Student: A tryptophan, the only one in the target, sits at one end of this binding site. The target is a response regulatory domain-containing protein from Planctomycetota, possibly just one domain of it, and the binder is a nanobody.

Target: MTGPKILIACVDTDLRNGCFDGAGAIGLRADAVGDQKGLKKRLSKDSYDLVILQGDLQADDLGEAKLLELEEGADISNIGERIKSLIEVPEFDPESVEDLPPASPLPWKKNMPTKKKAKTKDEHSGD

Starting nanobody: EVQLVESGGGVVQPGGSLRLSCVASRIIDSLNLVAWYRQTPGNQRDWLATIFFSGSTIYADSVKGRFTVSRDNAKNTVYLQMNSLRPEDTALYYCRDPLPDYWGQGTLVTVSS

The predicted pose of the binder on its target:
């Protein structure tokens, strides 16, 4: 039911973090590991649509996951586009307001939020 | 049952400052990327800023230079520092982690003399 799942297995911390941010920018949550032990553990417990490898890691038994290998010092400024070229990715824009919930009465109006969910104010009725 | 909770709102005079917080419940291991939005009394909804897991940030032009977003991953918290506030900044402010799509209920900011 959820969207595609990505495993980022990069020894280089800057590449690992950059791939993680790049995946997030296109709406994908990823798992990230920095060594062979973590890679093996993740592959044994989860299924992935894409595995990104860097740093002489061995990805045994990928199942149906696609593979993207990066060299040390790779330019990942376009990593989101590279990911989209390998797997189907739903449209995502973190700057957009168009998928926000419908507008509701604002808290300063008479239909105050419920007190169940807020430490300061509820979405619906107050007292 | 997974919640984001905003706090720090209140009443402030024009030119004032407020710092808002967005805190994930303990059930969430960590926030991924977090975006701040607001809904004004006229029901206009604006994106304000996004902070990524690494700390990289982007801002809407309308708040650039006045608002600053930061994060403390150890506390699972994101902050929105708002300076030089104007009456048009009066709004309900809320945060969102769209991965997998968590929302808060919002915190009210009123800027008036």
């Amino acid at each position: 039911m959820t969207g595609p799942k990505i495993l980022i297995a990069c020894v280089d911390t800057d590449l690992r973090n950059g791939c993680f941010d790049g995946a997030g920018a296109i709406g994908l949550r990823a798992d990230a590991v920095g060594d062979q032990k973590g890679l093996k553990k993740r592959l044994s417990k989860d299924s992935y649509d894409l595995v990104i490898l860097q740093g002489d890691l061995q990805a045994d038994d990928l199942g149906e996951a696609k593979l993207l290998e990066l060299e040390e010092g790779a330019d990942i400024s376009n990593i989101g586009e590279r990911i989209k070229s390998l797997i189907e990715v739903p449209e995502f824009d973190p700057e957009s307001v168009e998928d926000l919930p419908p507008a509701s009465p604002l808290p300063w109006k008479k239909n105050m939020p419920t007190k169940k969910k807020a430490k300061t104010k509820d979405e619906h009725s107050g007292d | 049952e997974v919640q984001l909770v905003e706090s720090g709102g209140g009443v402030v005079q024009p030119g004032g400052s407020l710092r808002l917080s967005c805190v994930a419940s303990r059930i969430i291991d960590s926030l991924n990327l977090v975006a701040w939005y607001r809904q004004t009394p006229g029901n206009q909804r604006d994106w304000l800023a996004t902070i990524f897991f690494s700390g990289s940030t982007i801002y809407a032009d309308s708040v650039k230079g006045r608002f600053t977003v930061s994060r403390d991953n150890a506390k699972n918290t994101v902050y929105l520092q708002m300076n030089s506030l104007r009456p048009e900044d009066t709004a309900l402010y809320y945060c969102r982690d769209p991965l997998p799509d968590y929302w808060g209920q919002g915190t009210l900011v009123t800027v008036s003399s």

How do they fit together?

Tutor: Every structure and binding effect here is a prediction, and none has been measured. I number residues sequentially along each chain, without an antibody scheme. That tryptophan, Trp108, and the proline-rich stretch before it lie against the nanobody's framework. The CDR loops meet the target's helix around Phe20 and Asp21, along with nearby loops. Each mutant is compared with the parent sequence, meaning the best design up to that point.

Student: What happens with tryptophan in place of the binder's Asn32?

Tutor: Computed binding goes down. In CDR1, Asn32 only grazes the target's Phe20 and Arg29. The mutant has no reliable placement on the target, so I can only infer that a large ring is hard to accommodate there.

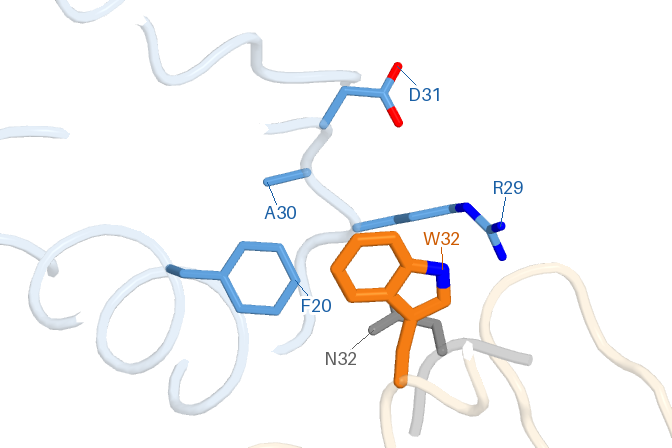
Tryptophan in place of Asn32 near target Phe20 and Arg29, with the old side chain gray, the new one orange and target residues blue. Throughout, dashed lines are the polar contacts of just the one model drawn; the text goes by what most predictions agree on, which may be fewer bonds.

Student: And methionine in place of Ile58, in CDR2?

Tutor: That is predicted to be neutral. Both side chains rest against the target's Glu95, and neither can pair with its charge. Elsewhere, binder Asp97 and Leu99 lose a salt bridge and a backbone hydrogen bond to target Arg29, at no evident cost. Isoleucine stays.

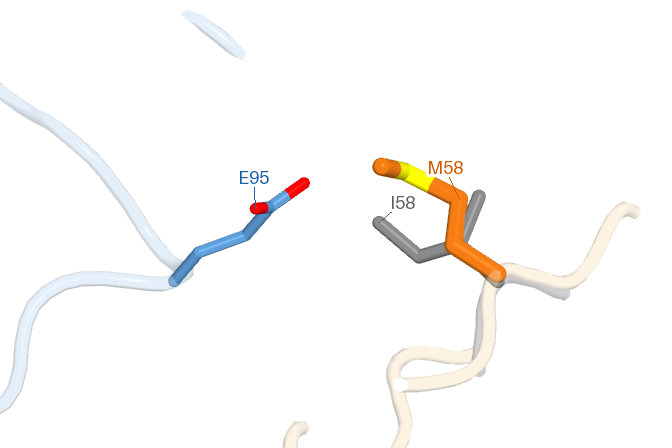
Methionine in place of Ile58, beside target Glu95.

Student: What about leucine in place of Phe53?

Tutor: Predicted affinity is lower. This CDR2 phenylalanine lies against the target's Phe20, and with leucine the model finds no convincing arrangement. Leucine is hydrophobic too, but it may lack the broad, flat surface that suits an aromatic neighbor.

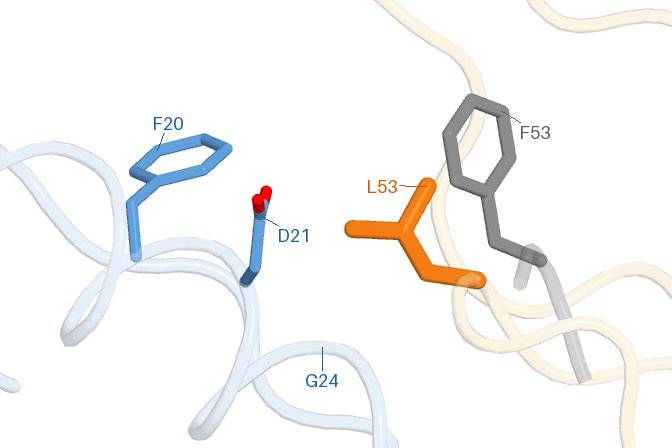
Leucine in place of Phe53, with target Phe20, Asp21 and Gly24.

Student: Suppose it is methionine in place of Phe53?

Tutor: This mutant is also less likely to bind, by the model. Its position on the target is uncertain. A flexible chain apparently cannot stand in for the ring against target Phe20 either, so phenylalanine remains.

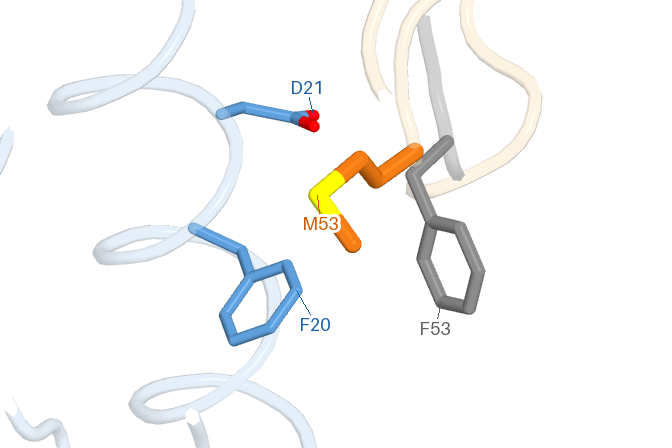
Methionine in place of Phe53, with target Phe20 and Asp21.

Student: How does tyrosine in place of Ser56 fare?

Tutor: It is predicted to be deleterious. Ser56, in CDR2, just brushes the target's Asp21, and the mutant yields no dependable complex. The extra bulk may disturb how the loop meets the helix, though there are no new contacts to confirm that.

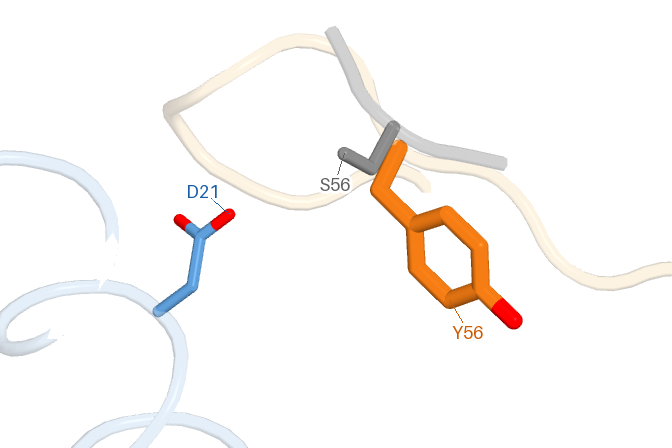
Tyrosine in place of Ser56, near target Asp21.

Student: And threonine in place of Ser54?

Tutor: Computed binding goes up. Serine hydrogen bonds to the target's Asp21 through both its backbone and its side chain. Threonine keeps those bonds and also nestles against Asn17 and Asp21, probably helped by its added methyl group. The gain comes even though binder Leu33, Ile58 and Asp97 lose their contacts with target Gly24, Glu95 and Arg29, respectively. Thr54 joins the parent sequence.

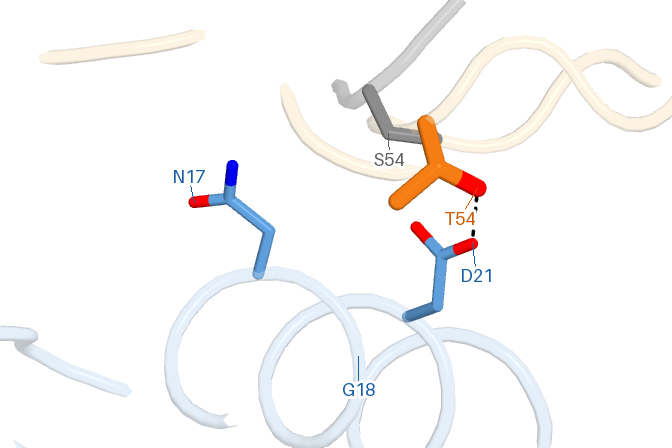
Threonine in place of Ser54, with target Asn17, Gly18 and Asp21.

Student: In CDR3, what does tyrosine in place of Leu99 do?

Tutor: Predicted affinity is much lower. The leucine sits against the target's Gly27, and the tyrosine mutant cannot be placed with any certainty. Glycine lets a neighbor come close to the backbone, and a long, rigid ring may not fit so tight an approach.

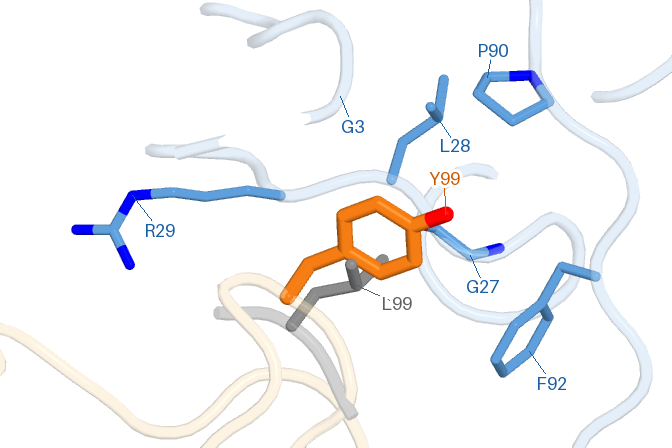
Tyrosine in place of Leu99, with target Gly27, Leu28, Arg29 and Phe92.

Student: And serine in place of Asp101, in the same loop?

Tutor: Computed binding is essentially unchanged. The aspartate has no lasting partner on the target, and serine only skims the target's Met1 and Pro101. Nearby contacts reshuffle, with binder Leu99 trading Gly27 for Arg29, while Ser30 and Leu33 reach the helix. The position seems peripheral, and the parent sequence keeps aspartate.

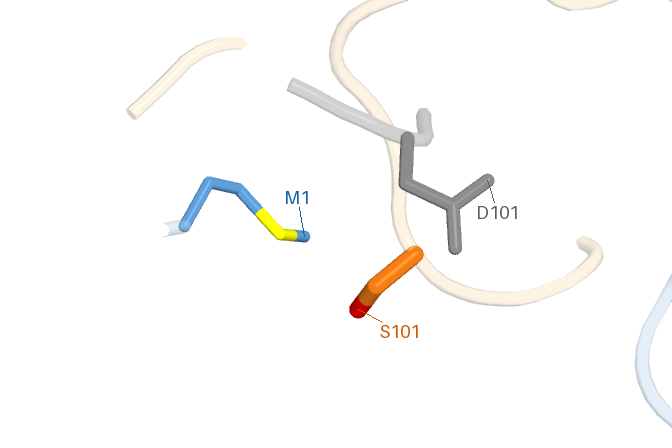
Serine in place of Asp101, near target Met1.

Student: What about asparagine in place of Arg96?

Tutor: By the model, that mutant is far less likely to bind. Arg96, at the base of CDR3, leans on the target's Leu100, and with asparagine no trustworthy complex emerges. Arginine's long chain offers some nonpolar surface, which a short amide probably cannot supply.

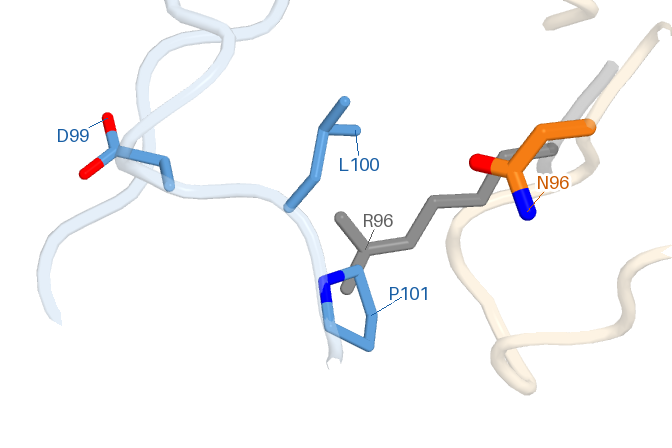
Asparagine in place of Arg96, with target Asp99, Leu100 and Pro101.

Student: How about asparagine in place of Thr54?

Tutor: The substitution is predicted to be strongly deleterious. Threonine fits against target Asn17 and hydrogen bonds to Asp21, whereas the mutant has no well-defined binding position. Asparagine can donate hydrogen bonds too, so the likely difficulty is the reach and shape of its amide.

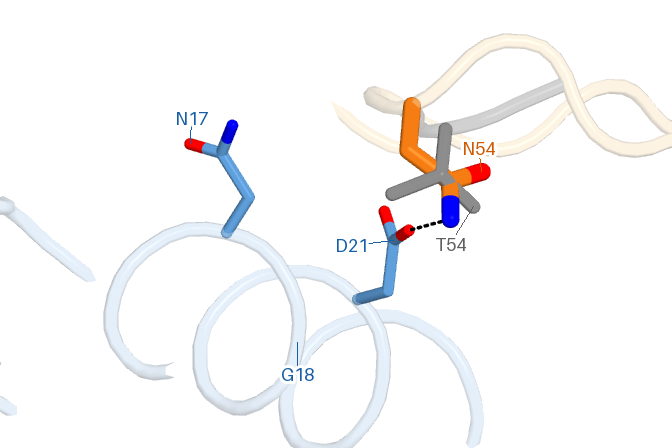
Asparagine in place of Thr54, with target Asn17, Gly18 and Asp21.

Student: And leucine in place of Phe52, also in CDR2?

Tutor: Predicted affinity is higher. Both residues touch the target's Asp21 and Ala25, so the contacts do not explain the gain. Perhaps the smaller side chain settles more comfortably against the helix. Leu52 is carried forward with Thr54.

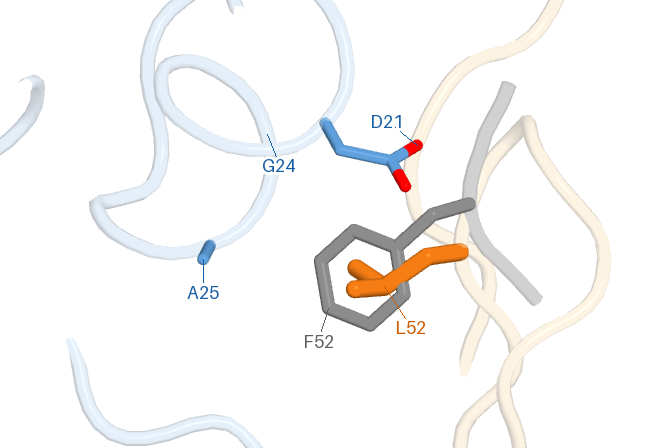
Leucine in place of Phe52, with target Asp21, Gly24 and Ala25.

Student: What does lysine in place of Ile58 give?

Tutor: It is predicted to be beneficial. In the current parent sequence, isoleucine lies alongside the target's Glu95. Lysine preserves that contact and adds a salt bridge, while binder Leu99 picks up target Phe92. Since uncharged methionine makes no difference in the earlier background, the positive charge is the likely reason. The parent sequence now has Leu52, Thr54 and Lys58.

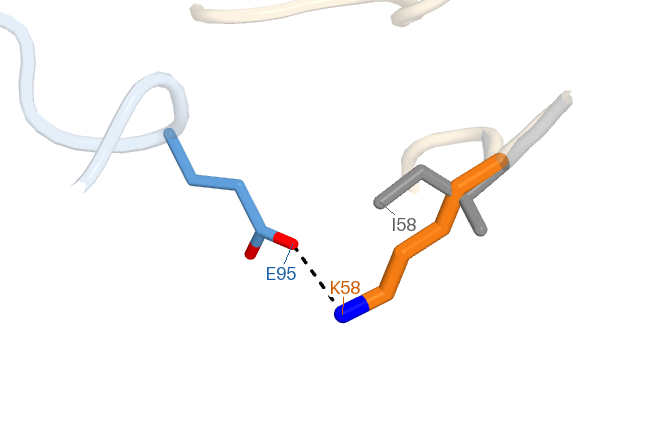
Lysine in place of Ile58 beside target Glu95, with the old binder laid onto the new pose.

Student: And alanine in place of Arg96?

Tutor: Computed binding goes down. Alanine makes no steady contact where arginine reaches the target's Leu100. The nanobody shifts, and although its Trp103 gains target Ala103, its Tyr94 leaves Leu100 and its Leu33 leaves Pro94. Arginine may help seat this whole face.

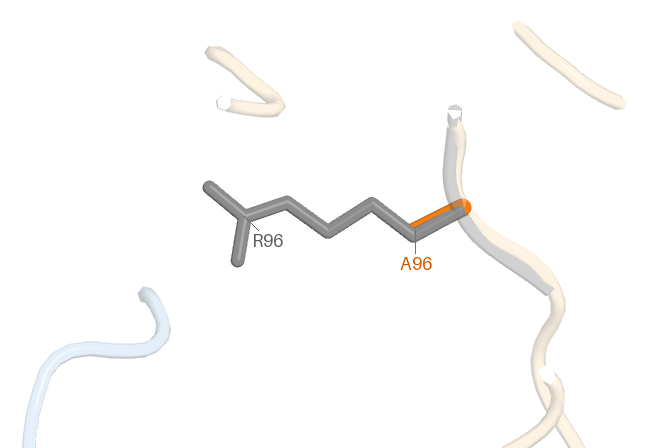
Alanine in place of Arg96, with the old binder laid onto the new pose and no target residue close enough to be drawn.

Student: What does asparagine in place of Thr54 do in this newer parent sequence?

Tutor: Predicted affinity is again much lower. This time there is a structure to read, and the nanobody has moved. Asparagine bonds to the backbone of target Asp21 and touches Gly24, giving up threonine's bonding pattern and its contact with Asn17. CDR1 finds new hydrogen bonds to target Arg29, but binder Asp29 loses its salt bridge to Arg42, and Asn32 its bond to the Phe20 backbone. The new contacts evidently do not compensate.

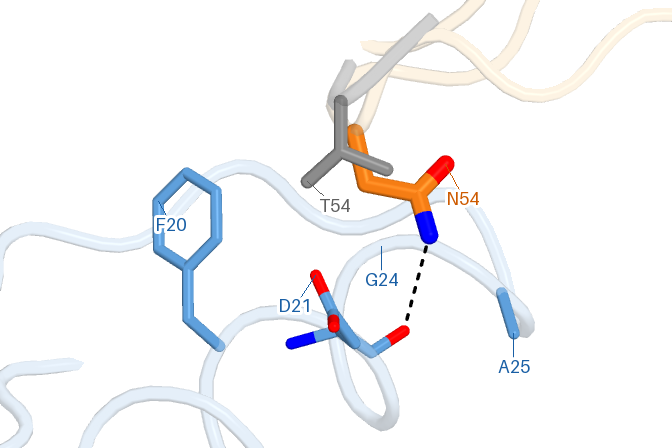
Asparagine in place of Thr54 with target Phe20, Asp21, Gly24 and Ala25, the old binder laid onto the new pose.

Student: What about alanine in place of Leu31, in CDR1?

Tutor: Computed binding goes down sharply. Either residue makes only glancing contact with the target's Phe20, so the local contacts do not account for it. Farther off, binder Trp47 gains target Pro94, but Leu33, Tyr94 and Leu99 come away from Pro94, Leu100 and Phe92, respectively. Leu31 may support the loop's shape from within.

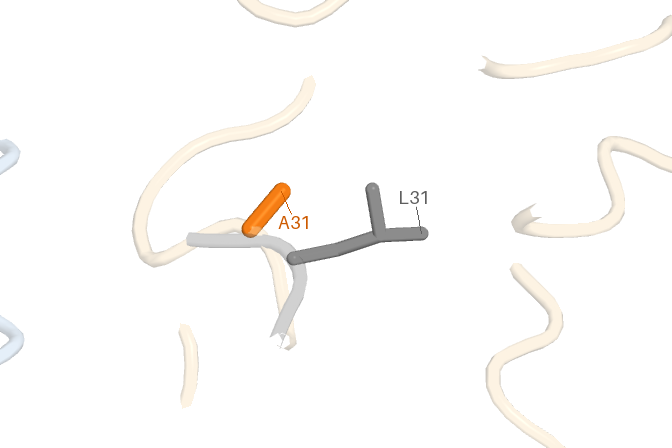
Alanine in place of Leu31, with no target residue close enough to be drawn.

Student: And isoleucine in place of Thr54?

Tutor: The model makes this mutant much less likely to bind. Isoleucine is branched like threonine but has no hydroxyl. The hydrogen bonds to target Asp21 disappear, the nanobody shifts, and the new side chain meets Phe20 instead. Binder Asn32 also loses its bond to the Phe20 backbone. Taken with serine and asparagine, this suggests the position needs a compact side chain with a hydroxyl.

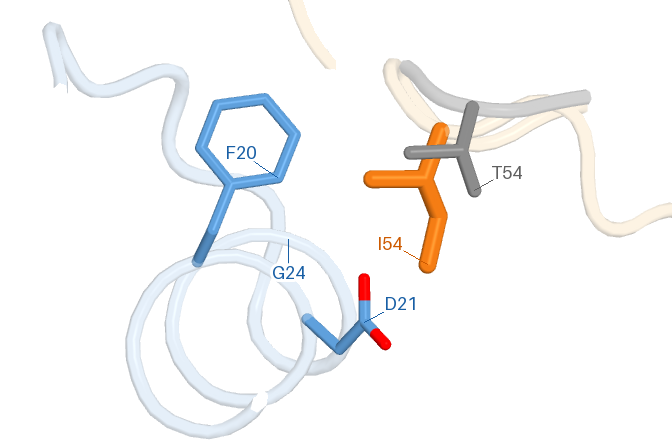
Isoleucine in place of Thr54 with target Phe20, Asp21 and Gly24, the old binder laid onto the new pose.

Student: How does isoleucine in place of Phe53 compare?

Tutor: It is predicted to be highly deleterious. Isoleucine still touches target Phe20 and keeps the backbone hydrogen bond to Asp21, but it loses the ring's contact with Asn17. In CDR1, the links from Asp29 to target Arg42 and from Asn32 to the Phe20 backbone also break. As with leucine and methionine, being hydrophobic seems insufficient without the ring's shape.

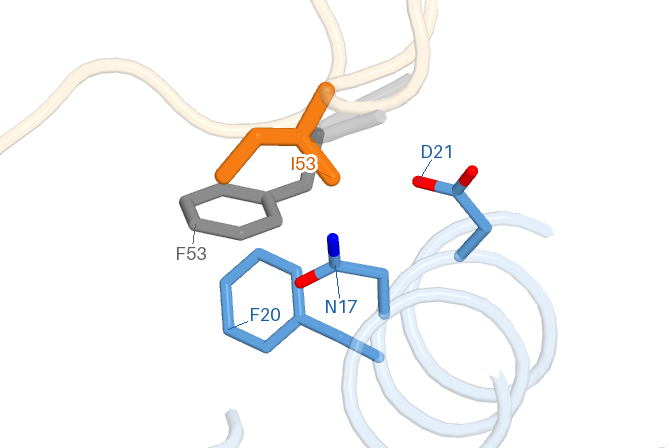
Isoleucine in place of Phe53, with target Asn17, Phe20 and Asp21.

Student: And tyrosine in place of Asn32?

Tutor: Predicted affinity is far lower. Asparagine here rests on target Phe20 and bonds to its backbone. Tyrosine does both, adds bonds to the Gly24 and Leu28 backbones, and touches Gly24 and Arg29. Yet the nanobody is displaced, and its Asp29 and Leu33 lose target Arg42 and Pro94. As with tryptophan, bulk is the probable problem: a residue can gain contacts while the interface as a whole suffers.

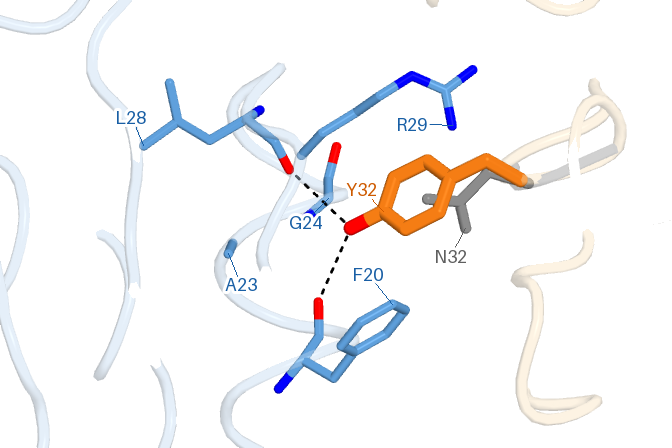
Tyrosine in place of Asn32 with target Phe20, Gly24, Leu28 and Arg29, the old binder laid onto the new pose.

Student: What happens with tyrosine in place of Arg96?

Tutor: Computed binding goes down steeply. Tyrosine keeps arginine's contact with target Leu100 and adds Pro101, but the nanobody repositions. Its Leu92 reaches target Trp108, while its Tyr94 and Leu99 lose Leu100 and Phe92. Given the alanine and asparagine results, I infer that arginine's length, flexibility or charge matters, though these mutants cannot separate them.

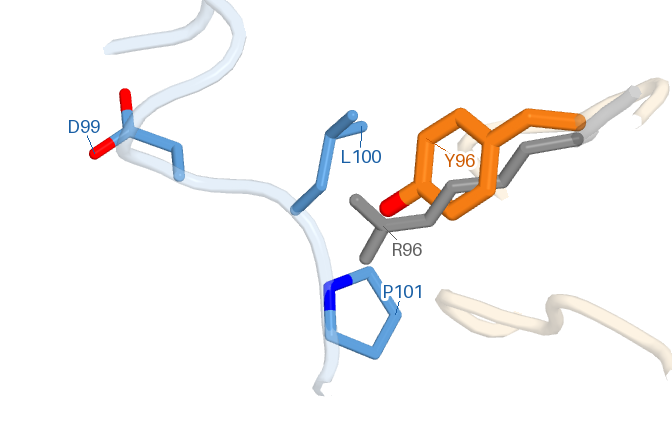
Tyrosine in place of Arg96, with target Asp99, Leu100 and Pro101.

Student: Which design comes out best overall?

Tutor: The one with leucine in place of Phe52, threonine in place of Ser54 and lysine in place of Ile58, all in CDR2. Its predicted affinity is much higher than the starting nanobody's, and the modelled interface is confident.

Final nanobody: EVQLVESGGGVVQPGGSLRLSCVASRIIDSLNLVAWYRQTPGNQRDWLATILFTGSTKYADSVKGRFTVSRDNAKNTVYLQMNSLRPEDTALYYCRDPLPDYWGQGTLVTVSS

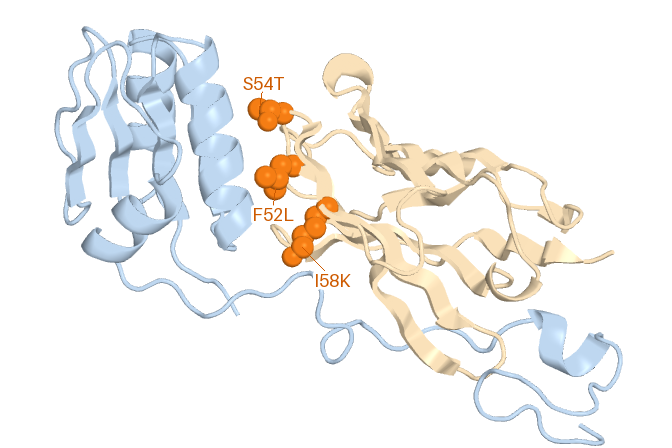
The whole final complex, with the target pale blue, the binder pale orange and the side chains that differ from the start as orange spheres.

Student: So what does this target want from a binder?

Tutor: Along the target's helix, the predictions favor leucine at binder position 52 against Ala25, an aromatic ring at 53 against Phe20, and threonine at 54 to hydrogen bond with Asp21. They favor a positive side chain at 58, opposite target Glu95. They also support keeping the binder's Leu31 and Asn32 in CDR1, Arg96 against target Leu100, and Leu99 against target Gly27, Leu28 and Phe92.

The framework covers the target's stretch from Pro94 to Trp108, through residues such as Tyr37, Arg45, Trp47 and Trp103, although no substitution tests them. The predictions argue against large aromatics at binder positions 32, 56, 96 and 99, aliphatic replacements at 53, loss of the hydroxyl at 54, and shortening the side chains at 31 and 96.